User: A methionine just past a glycine-glycine-valine loop marks this site on a bacterial molybdenum-binding protein. The binder is an antibody Fv.

Target: MKHGARNDIPAEVIEIKRGGVMAQVTVRLKGTDYRMSSVMTLDSLSELELKEGSEVHVLAKAVNVLLVKP

Starting binder: VH: EVQLVQSGAEVKKPGASVKVSCKASGYTFTDDVYHWVRQAPGQGLEWIGGISSSMGLAIYRRKFQGRVTMTADTSTSTVYMELSSLRSEDTAVYYCARWEGYALQYWGQGTLVTVSS VL: DVQVTQSPSSLSASVGDRVTITCRSSQSVDDDNPYSSISWYLHKPGKAPQLLIYEISNRASGVPDRFSGSGSGTDFTLTISSLQPEDFATYYCMQDGSTTLTFGQGTKVEIK

Structure prediction before any mutation:
Amino acid sequence: MKHGARNDIPAEVIEIKRGGVMAQVTVRLKGTDYRMSSVMTLDSLSELELKEGSEVHVLAKAVNVLLVKP
Amino acid sequence: EVQLVQSGAEVKKPGASVKVSCKASGYTFTDDVYHWVRQAPGQGLEWIGGISSSMGLAIYRRKFQGRVTMTADTSTSTVYMELSSLRSEDTAVYYCARWEGYALQYWGQGTLVTVSS
Amino acid sequence: DVQVTQSPSSLSASVGDRVTITCRSSQSVDDDNPYSSISWYLHKPGKAPQLLIYEISNRASGVPDRFSGSGSGTDFTLTISSLQPEDFATYYCMQDGSTTLTFGQGTKVEIK
């Protein structure tokens, strides 16, 4: 799949938490114990056919990545 | 125990805006979807929209698109619904409700908004 | 948008009666679809709505077993097996799992 995002990280879906019209999808980044979450419409969830165990990629545009120094 | 406490009753003129708050207590205010539902006098329950409190994604019923804005403030454990361009038919009791598992499990006490000239 | 219609709009009944309320949706709810379902709520004037049934047939915590839900596809039913004095209220079904939460118009259960 072609895309314009500079950050592209393989991940596995580990949890889908529904909210009625939307869902929070939590993934584990491959090769790590770090997790990330995405919120999407239920229509999007259905179109992607996501379930626990699904292999996905986390895509993020650089402008949406915030860095904070401790 | 989850408790949702809403702001007090409002009286507004047509064309004004109203902002209703819903404060969650007795629970960590993260990763939850909050919904707003209203009931006009003599009418049934009507869903307005929902918001993910942690991520800020809001989905509105088409009828309200352009007039409603939902926001969340995690520092105060509060969600807000603002309805603009008020009309007399917007007179209703406005409820916030939190989705838990598979349904609207927790409800606020309701906020009466009256729109009159 | 999903349309949800309840029947009847109101009914009168006596304590002890069996009451049946139906809910029909314009969009099918599949048993294996984890994203869409039907829930039922009780609402009394001056109080917040109360969840009774979730995912078609499961009673919420603290809900008496005289309340039951059933159905599939587009047709769903709430049954109160023996009406009690505290059950006089308005009942709503709601469909979730699409771009909206859609309530039925409500069924008012009144004492005869």
């Amino acid at each position: 799949m072609k895309h314009g995002a500079r950050n592209d990280i393989p991940a596995e879906v580990i949890e889908i938490k529904r909210g009625g019209v939307m869902a929070q999808v939590t993934v584990r980044l491959k090769g790590t114990d770090y997790r990330m979450s995405s919120v999407m419409t239920l229509d999007s969830l259905s179109e992607l056919e996501l379930k626990e165990g699904s292999e996905v990629h986390v895509l993020a545009k650089a402008v949406n990545v915030l860095l904070v120094k401790p | 125990e989850v408790q949702l406490v809403q702001s007090g009753a409002e009286v507004k003129k047509p064309g004004a805006s109203v902002k209703v708050s819903c404060k969650a207590s007795g629970y960590t205010f993260t990763d939850d979807v909050y919904h707003w539902v209203r009931q006009a006098p003599g009418q049934g329950l009507e869903w307005i929209g929902g918001i993910s409190s942690s991520m800020g994604l809001a989905i509105y019923r088409r009828k309200f698109q352009g007039r409603v804005t939902m926001t969340a403030d995690t520092s105060t454990s509060t969600v807000y619904m603002e309805l603009s361009s008020l009309r007399s038919e917007d007179t209703a009791v406005y409820y916030c409700a939190r989705w838990e598992g598979y349904a609207l499990q927790y409800w606020g006490q309701g906020t009466l908004v009256t729109v009159s000239s | 948008d999903v349309q949800v219609t309840q029947s009847p709009s109101s009914l009168s009944a006596s304590v002890g009666d069996r009451v049946t309320i139906t809910c029909r949706s314009s969009q099918s709810v599949d048993d294996d679809n984890p994203y869409s379902s039907i829930s039922w709520y009780l609402h009394k004037p001056g109080k917040a709505p109360q969840l009774l049934i979730y995912e078609i047939s499961n009673r919420a915590s603290g809900v008496p077993d005289r309340f039951s839900g059933s159905g599939s596809g587009t047709d769903f039913t709430l049954t109160i097996s023996s009406l009690q004095p505290e059950d006089f209220a308005t009942y709503y079904c709601m469909q979730d799992g699409s771009t909206t939460l859609t309530f039925g118009q409500g069924t008012k259960v009144e004492i005869k």

How are its variants compared?

Expert: Every effect comes from comparing predicted interfaces, so structures and outcomes alike are computed, not measured. Each step is judged against the template, the best design so far. Binder residues are labelled heavy or light, and numbering runs sequentially along each chain.

User: In your opinion, does light glycine 97 to aspartate push affinity up or down?

Expert: Up, by prediction, and this becomes the template. In CDR-L3, light Gly97 makes a backbone hydrogen bond with target Gly20, whereas the aspartate only grazes target Val21 and Leu42. Nearby, light Ser98 now meets target Leu42 and hydrogen-bonds to Asp43, and heavy His35 settles against target Gly20. These gains may outweigh the loss of light-chain packing on that glycine and of the salt bridge from light Glu55 to target Arg18.

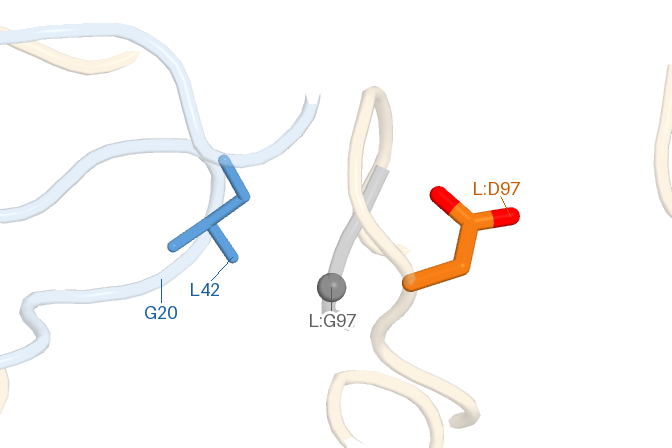
Light glycine 97 to aspartate, with the old residue gray, the new one orange, and target Gly20 and Leu42 blue. The close-ups each come from a single predicted structure, whose polar contacts are dashed; the discussion ignores those that don't recur across predictions.

User: Is binding worse or better with heavy isoleucine 59 to proline?

Expert: Worse, as modelled, so the isoleucine stays. From CDR-H2 it covers target Val21, Met22 and Thr41, while proline reaches only Met22. The short ring probably leaves this largely nonpolar patch underfilled.

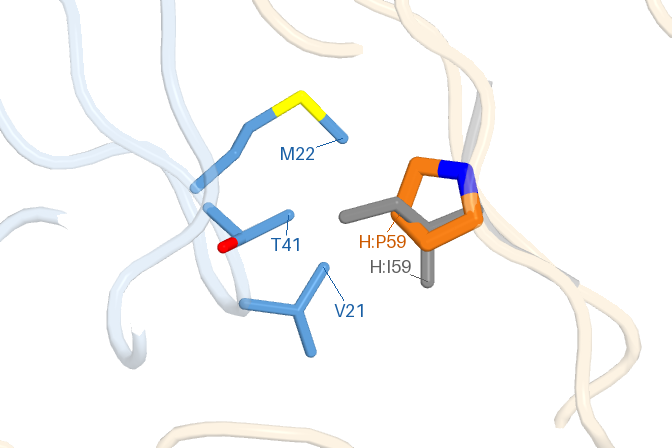
Heavy isoleucine 59 to proline, with target Val21, Met22 and Thr41.

User: True or false: light threonine 99 to serine makes a weaker binder.

Expert: False; predicted binding barely shifts, and the template stands. The threonine only brushes target Val21 and Asp43, and serine still brushes Val21, so the missing methyl seems to matter little.

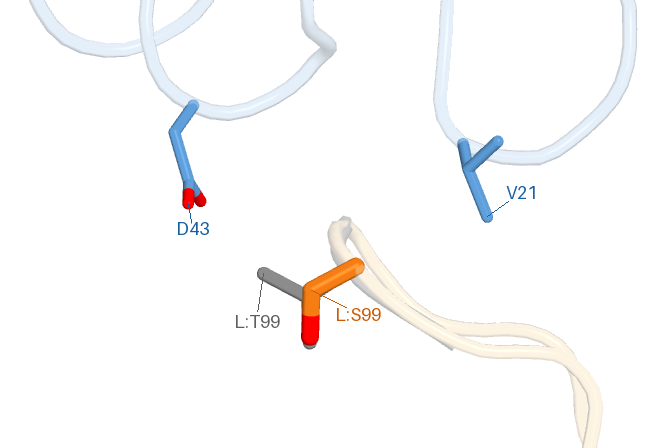
Light threonine 99 to serine, with target Val21 and Asp43.

User: Might the light proline 34 to aspartate variant bind more poorly?

Expert: No; similar binding is expected, and the proline is kept. Its backbone, in CDR-L1, hydrogen-bonds to target Arg18, while the aspartate has no lasting contact with the target. That bond appears dispensable.

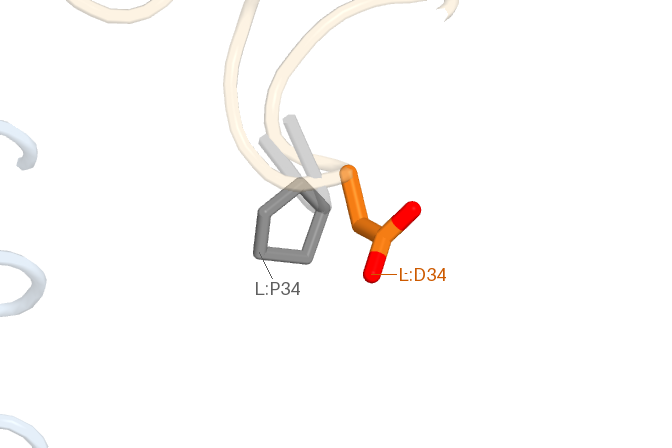
Light proline 34 to aspartate, with no target residue near enough to draw.

User: How do heavy valine 33 to phenylalanine and heavy leucine 57 to arginine together affect the thermodynamic favourability of binding?

Expert: It goes up in the prediction, and both enter the template. In CDR-H1, the valine touches only target Gly19 and Met22, while the broad aromatic ring also reaches Lys17, Arg18, Ala23 and Gln24. In CDR-H2, the leucine lies against target Met22, Val39 and Met40; arginine keeps only Val39 but hydrogen-bonds to its backbone. Heavy Asp31 and Ser54 also gain hydrogen bonds to target Gln24. Fuller coverage of the loop plausibly helps, but this step cannot separate the two replacements.

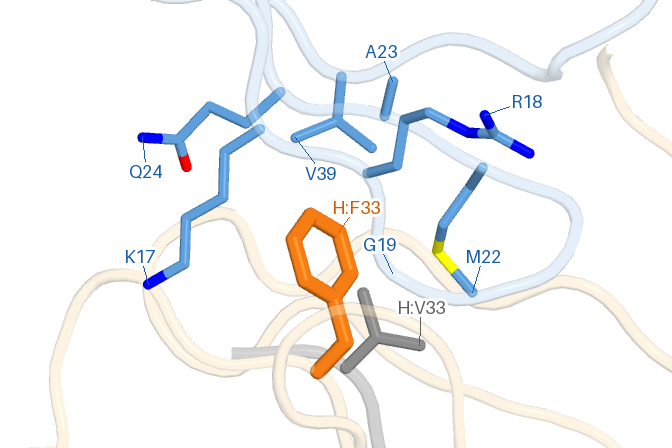
Heavy valine 33 to phenylalanine, with target Lys17, Arg18, Gly19, Met22, Ala23 and Gln24.

User: Does light threonine 99 to lysine weaken the interaction?

Expert: No, the modelled interaction is essentially unaffected, so threonine remains. Lysine turns a glancing contact with target Asp43 into a salt bridge. The attraction may only just repay the cost of shedding water and restraining a flexible side chain.

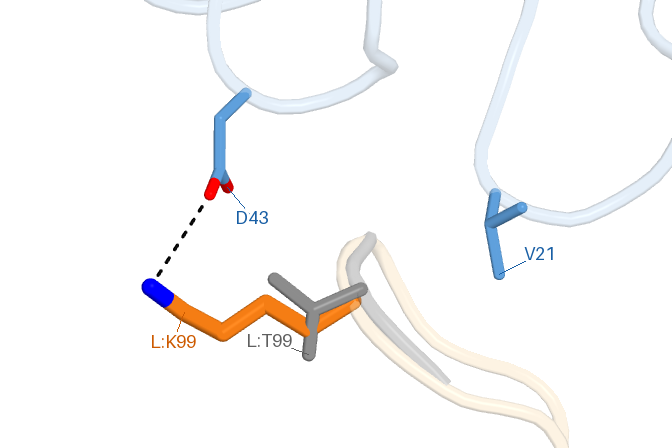
Light threonine 99 to lysine, with target Val21 and Asp43.

User: Would you say heavy aspartate 31 to isoleucine, with heavy phenylalanine 33 to isoleucine, pushes affinity up or down?

Expert: Far down, by prediction, and neither is kept. Heavy Asp31 hydrogen-bonds to target Gln24 and, through its backbone, to Lys17; isoleucine merely skims both. Heavy Ile33 holds target Gly19, Met22 and Ala23 but misses the ring's other partners. Heavy Arg57 and light Leu101 lose packing too, although heavy Trp99 gains a hydrogen bond to the backbone of target Arg18. Lost polar bonds and reduced coverage could both contribute.

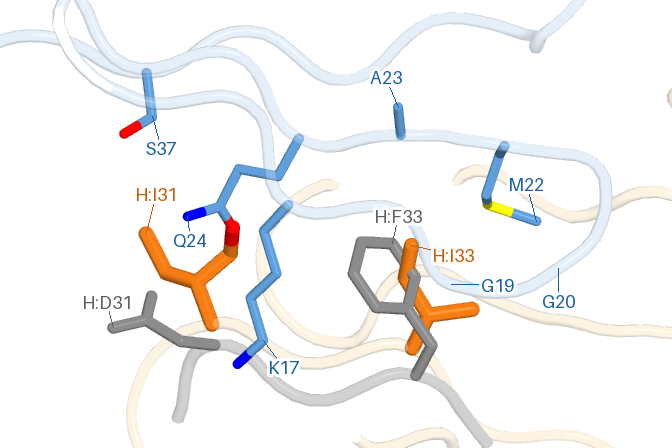
Heavy aspartate 31 and phenylalanine 33, each to isoleucine, with target Lys17, Gly19, Met22, Ala23 and Gln24.

User: Is binding worse or better with heavy phenylalanine 33 to valine plus heavy methionine 55 to glutamate?

Expert: Much worse, as computed, so the template holds. Valine shrinks the ring's footprint to target Gly19 and Met22. Heavy Met55 rests on target Ser37 and Val39, whereas glutamate retains only Val39, and heavy Ser54 loses its bond to target Gln24. Both the smaller footprint and a charge beside a nonpolar side chain may be costly.

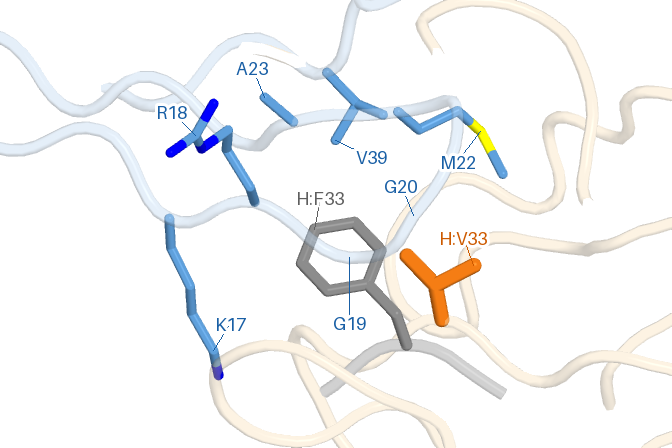
Heavy phenylalanine 33 to valine, with target Lys17, Arg18, Gly19, Met22 and Ala23.

User: True or false: light serine 98 to methionine, with light threonine 99 to isoleucine, makes a weaker binder.

Expert: True, it is predicted to be weaker, and both are dropped. Methionine lies against target Leu42 and Asp43 as serine does, but lacks the hydroxyl that hydrogen-bonds to the carboxylate. Isoleucine, like threonine, hardly reaches target Val21 and Asp43. The lost bond is the likeliest cause, though it is not tested alone.

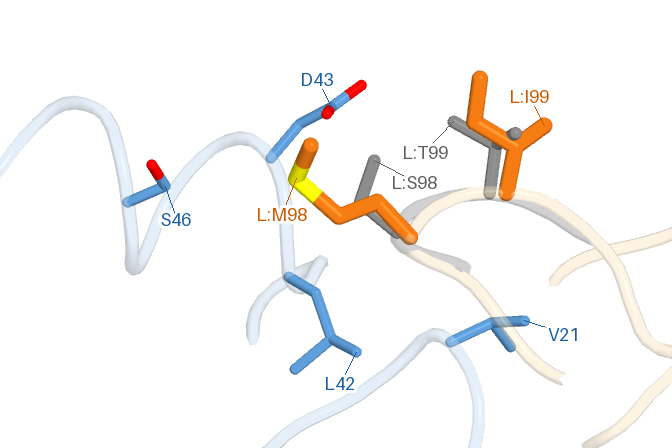
Light serine 98 to methionine and threonine 99 to isoleucine, with target Val21, Leu42, Asp43 and Ser46.

User: Might heavy serine 52 to histidine be expected to give poorer binding?

Expert: No; better binding is expected, and histidine joins the template. The serine, in CDR-H2, touches only target Val39. Histidine keeps that contact and reaches target Gln24, both packing against it and hydrogen-bonding to it. Heavy Asp31 and Ser54 give up their bonds to that glutamine, which suggests that one well-placed polar ring serves it better.

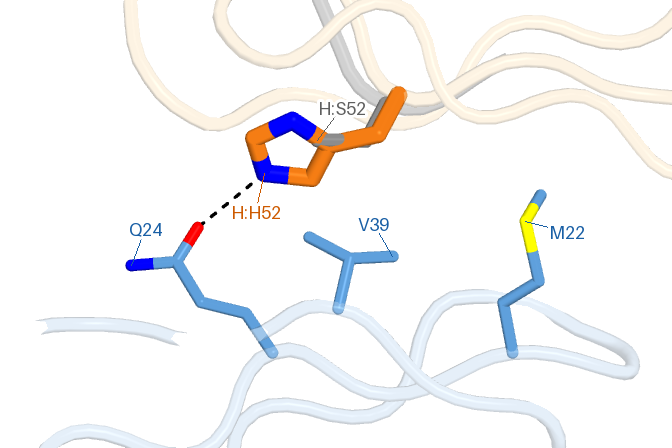
Heavy serine 52 to histidine, with target Met22, Gln24 and Val39.

User: How is the favourability of binding affected by heavy methionine 55 to phenylalanine?

Expert: It is about the same in the prediction, so methionine stays. The methionine spans target Gln24, Ser37 and Val39, and the ring keeps the latter two. Either nonpolar side chain seems adequate against this strand.

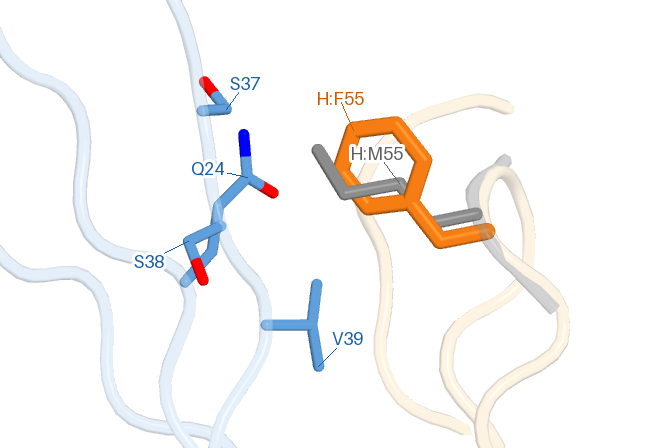
Heavy methionine 55 to phenylalanine, with target Gln24, Ser37, Ser38 and Val39.

User: Does heavy phenylalanine 33 to methionine weaken the interaction?

Expert: Yes, it weakens the modelled interaction, and phenylalanine is retained. Methionine preserves contact with target Gly19, Met22 and Ala23 but not Arg18 or Gln24, and light Tyr35 loses its backbone hydrogen bond to target Arg18. This lone replacement suggests that being nonpolar is not enough here and that the ring's breadth matters.

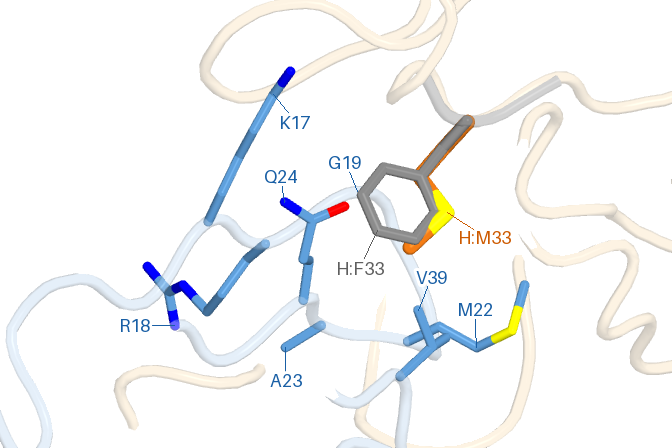
Heavy phenylalanine 33 to methionine, with target Arg18, Gly19, Met22, Ala23 and Gln24.

User: What is your view on heavy glycine 50 to phenylalanine: affinity up or down?

Expert: Sharply down, by prediction, so glycine stays. This CDR-H2 glycine scarcely meets target Met22, while the ring presses on Val21 and Met22. Heavy Phe33 and Tyr102 gain contacts, but heavy Ile59 loses target Val21 and Thr41, and heavy Arg57 no longer packs against target Val39. The added bulk probably crowds out well-placed neighbours.

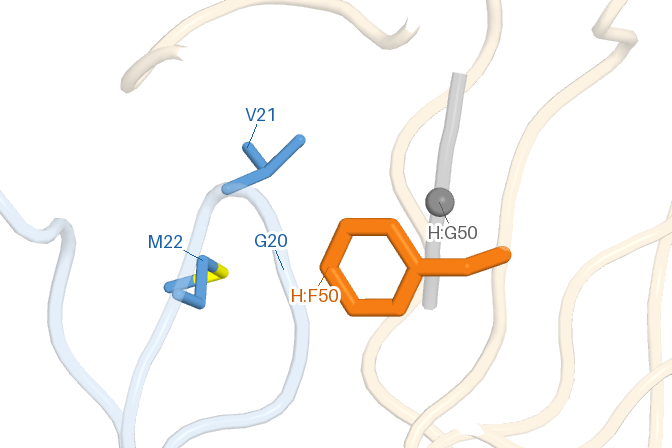
Heavy glycine 50 to phenylalanine, with target Gly20, Val21 and Met22.

User: Is binding worse or better with light isoleucine 56 to asparagine and light aspartate 97 to threonine?

Expert: Neither; computed binding is about level, and the template is unchanged. Light position 56, in CDR-L2, has no stable contact either way, and threonine grazes target Val21 and Leu42 just as aspartate does. A negative charge at light position 97 therefore seems unnecessary. Light Tyr35 loses its bond to target Arg18 here too, with no apparent cost.

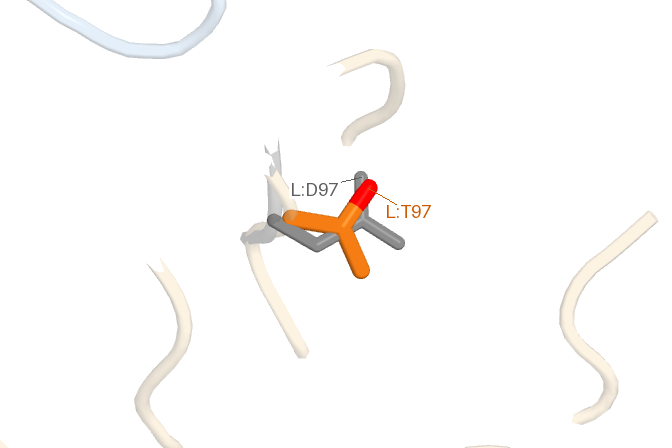
Light aspartate 97 to threonine, with no target residue near enough to draw.

User: True or false: light threonine 99 to glutamate makes a weaker binder.

Expert: False; predicted binding hardly moves, and threonine is kept. In place of the threonine's faint contacts, glutamate puts a like charge near target Asp43, and the bond from light Tyr35 to target Arg18 is again absent. Water may screen charges here, which would also fit the lysine result.

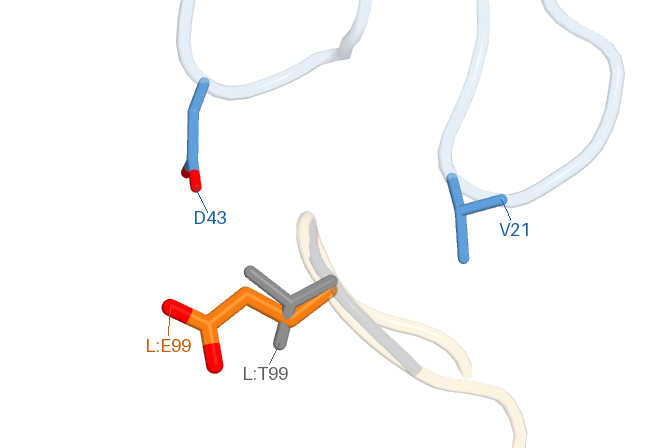
Light threonine 99 to glutamate, with target Val21 and Asp43.

User: Which design ranks best overall?

Expert: The one carrying light Asp97 with heavy Phe33, His52 and Arg57. It is predicted to bind far better than the start, with moderate confidence in the modelled interface.

Its sequence: VH: EVQLVQSGAEVKKPGASVKVSCKASGYTFTDDFYHWVRQAPGQGLEWIGGIHSSMGRAIYRRKFQGRVTMTADTSTSTVYMELSSLRSEDTAVYYCARWEGYALQYWGQGTLVTVSS VL: DVQVTQSPSSLSASVGDRVTITCRSSQSVDDDNPYSSISWYLHKPGKAPQLLIYEISNRASGVPDRFSGSGSGTDFTLTISSLQPEDFATYYCMQDDSTTLTFGQGTKVEIK

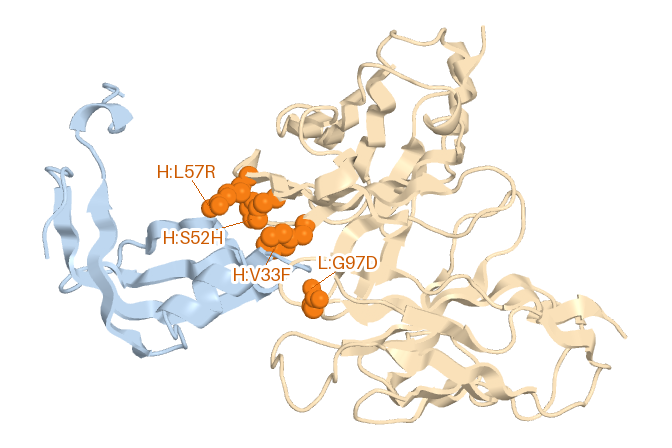
The whole final complex, target pale blue and binder pale orange, with side chains that differ from the start as orange spheres.

User: What does this target want from a binder?

Expert: The predictions favour close coverage of the target's Gly19 to Val21 loop and neighbouring Met22. That means a broad aromatic ring at heavy 33 and a branched nonpolar side chain at heavy 59, supported by heavy His35, Trp47 and Trp99.

Along the target's strands, they favour a hydrogen-bonding ring at heavy 52 for Gln24 and a nonpolar side chain at heavy 55 for Ser37 and Val39. The best design also pairs heavy Arg57 with the backbone of target Val39, and heavy Asp32 with target Lys17, though neither is tested alone. At the target's helix, light Tyr35 covers Leu42, Leu45 and Ser46, and a small hydrogen-bond donor at light 98 appears to suit Asp43. Light 97 does better with aspartate than glycine, and threonine seems to serve as well.

Charge at light 99 brings no predicted gain. The changes to avoid, on these predictions, are smaller or nonaromatic side chains at heavy 33, bulk at heavy 50, proline at heavy 59 and, less certainly, nonpolar replacements at heavy 31 or light 98 and an acid at heavy 55.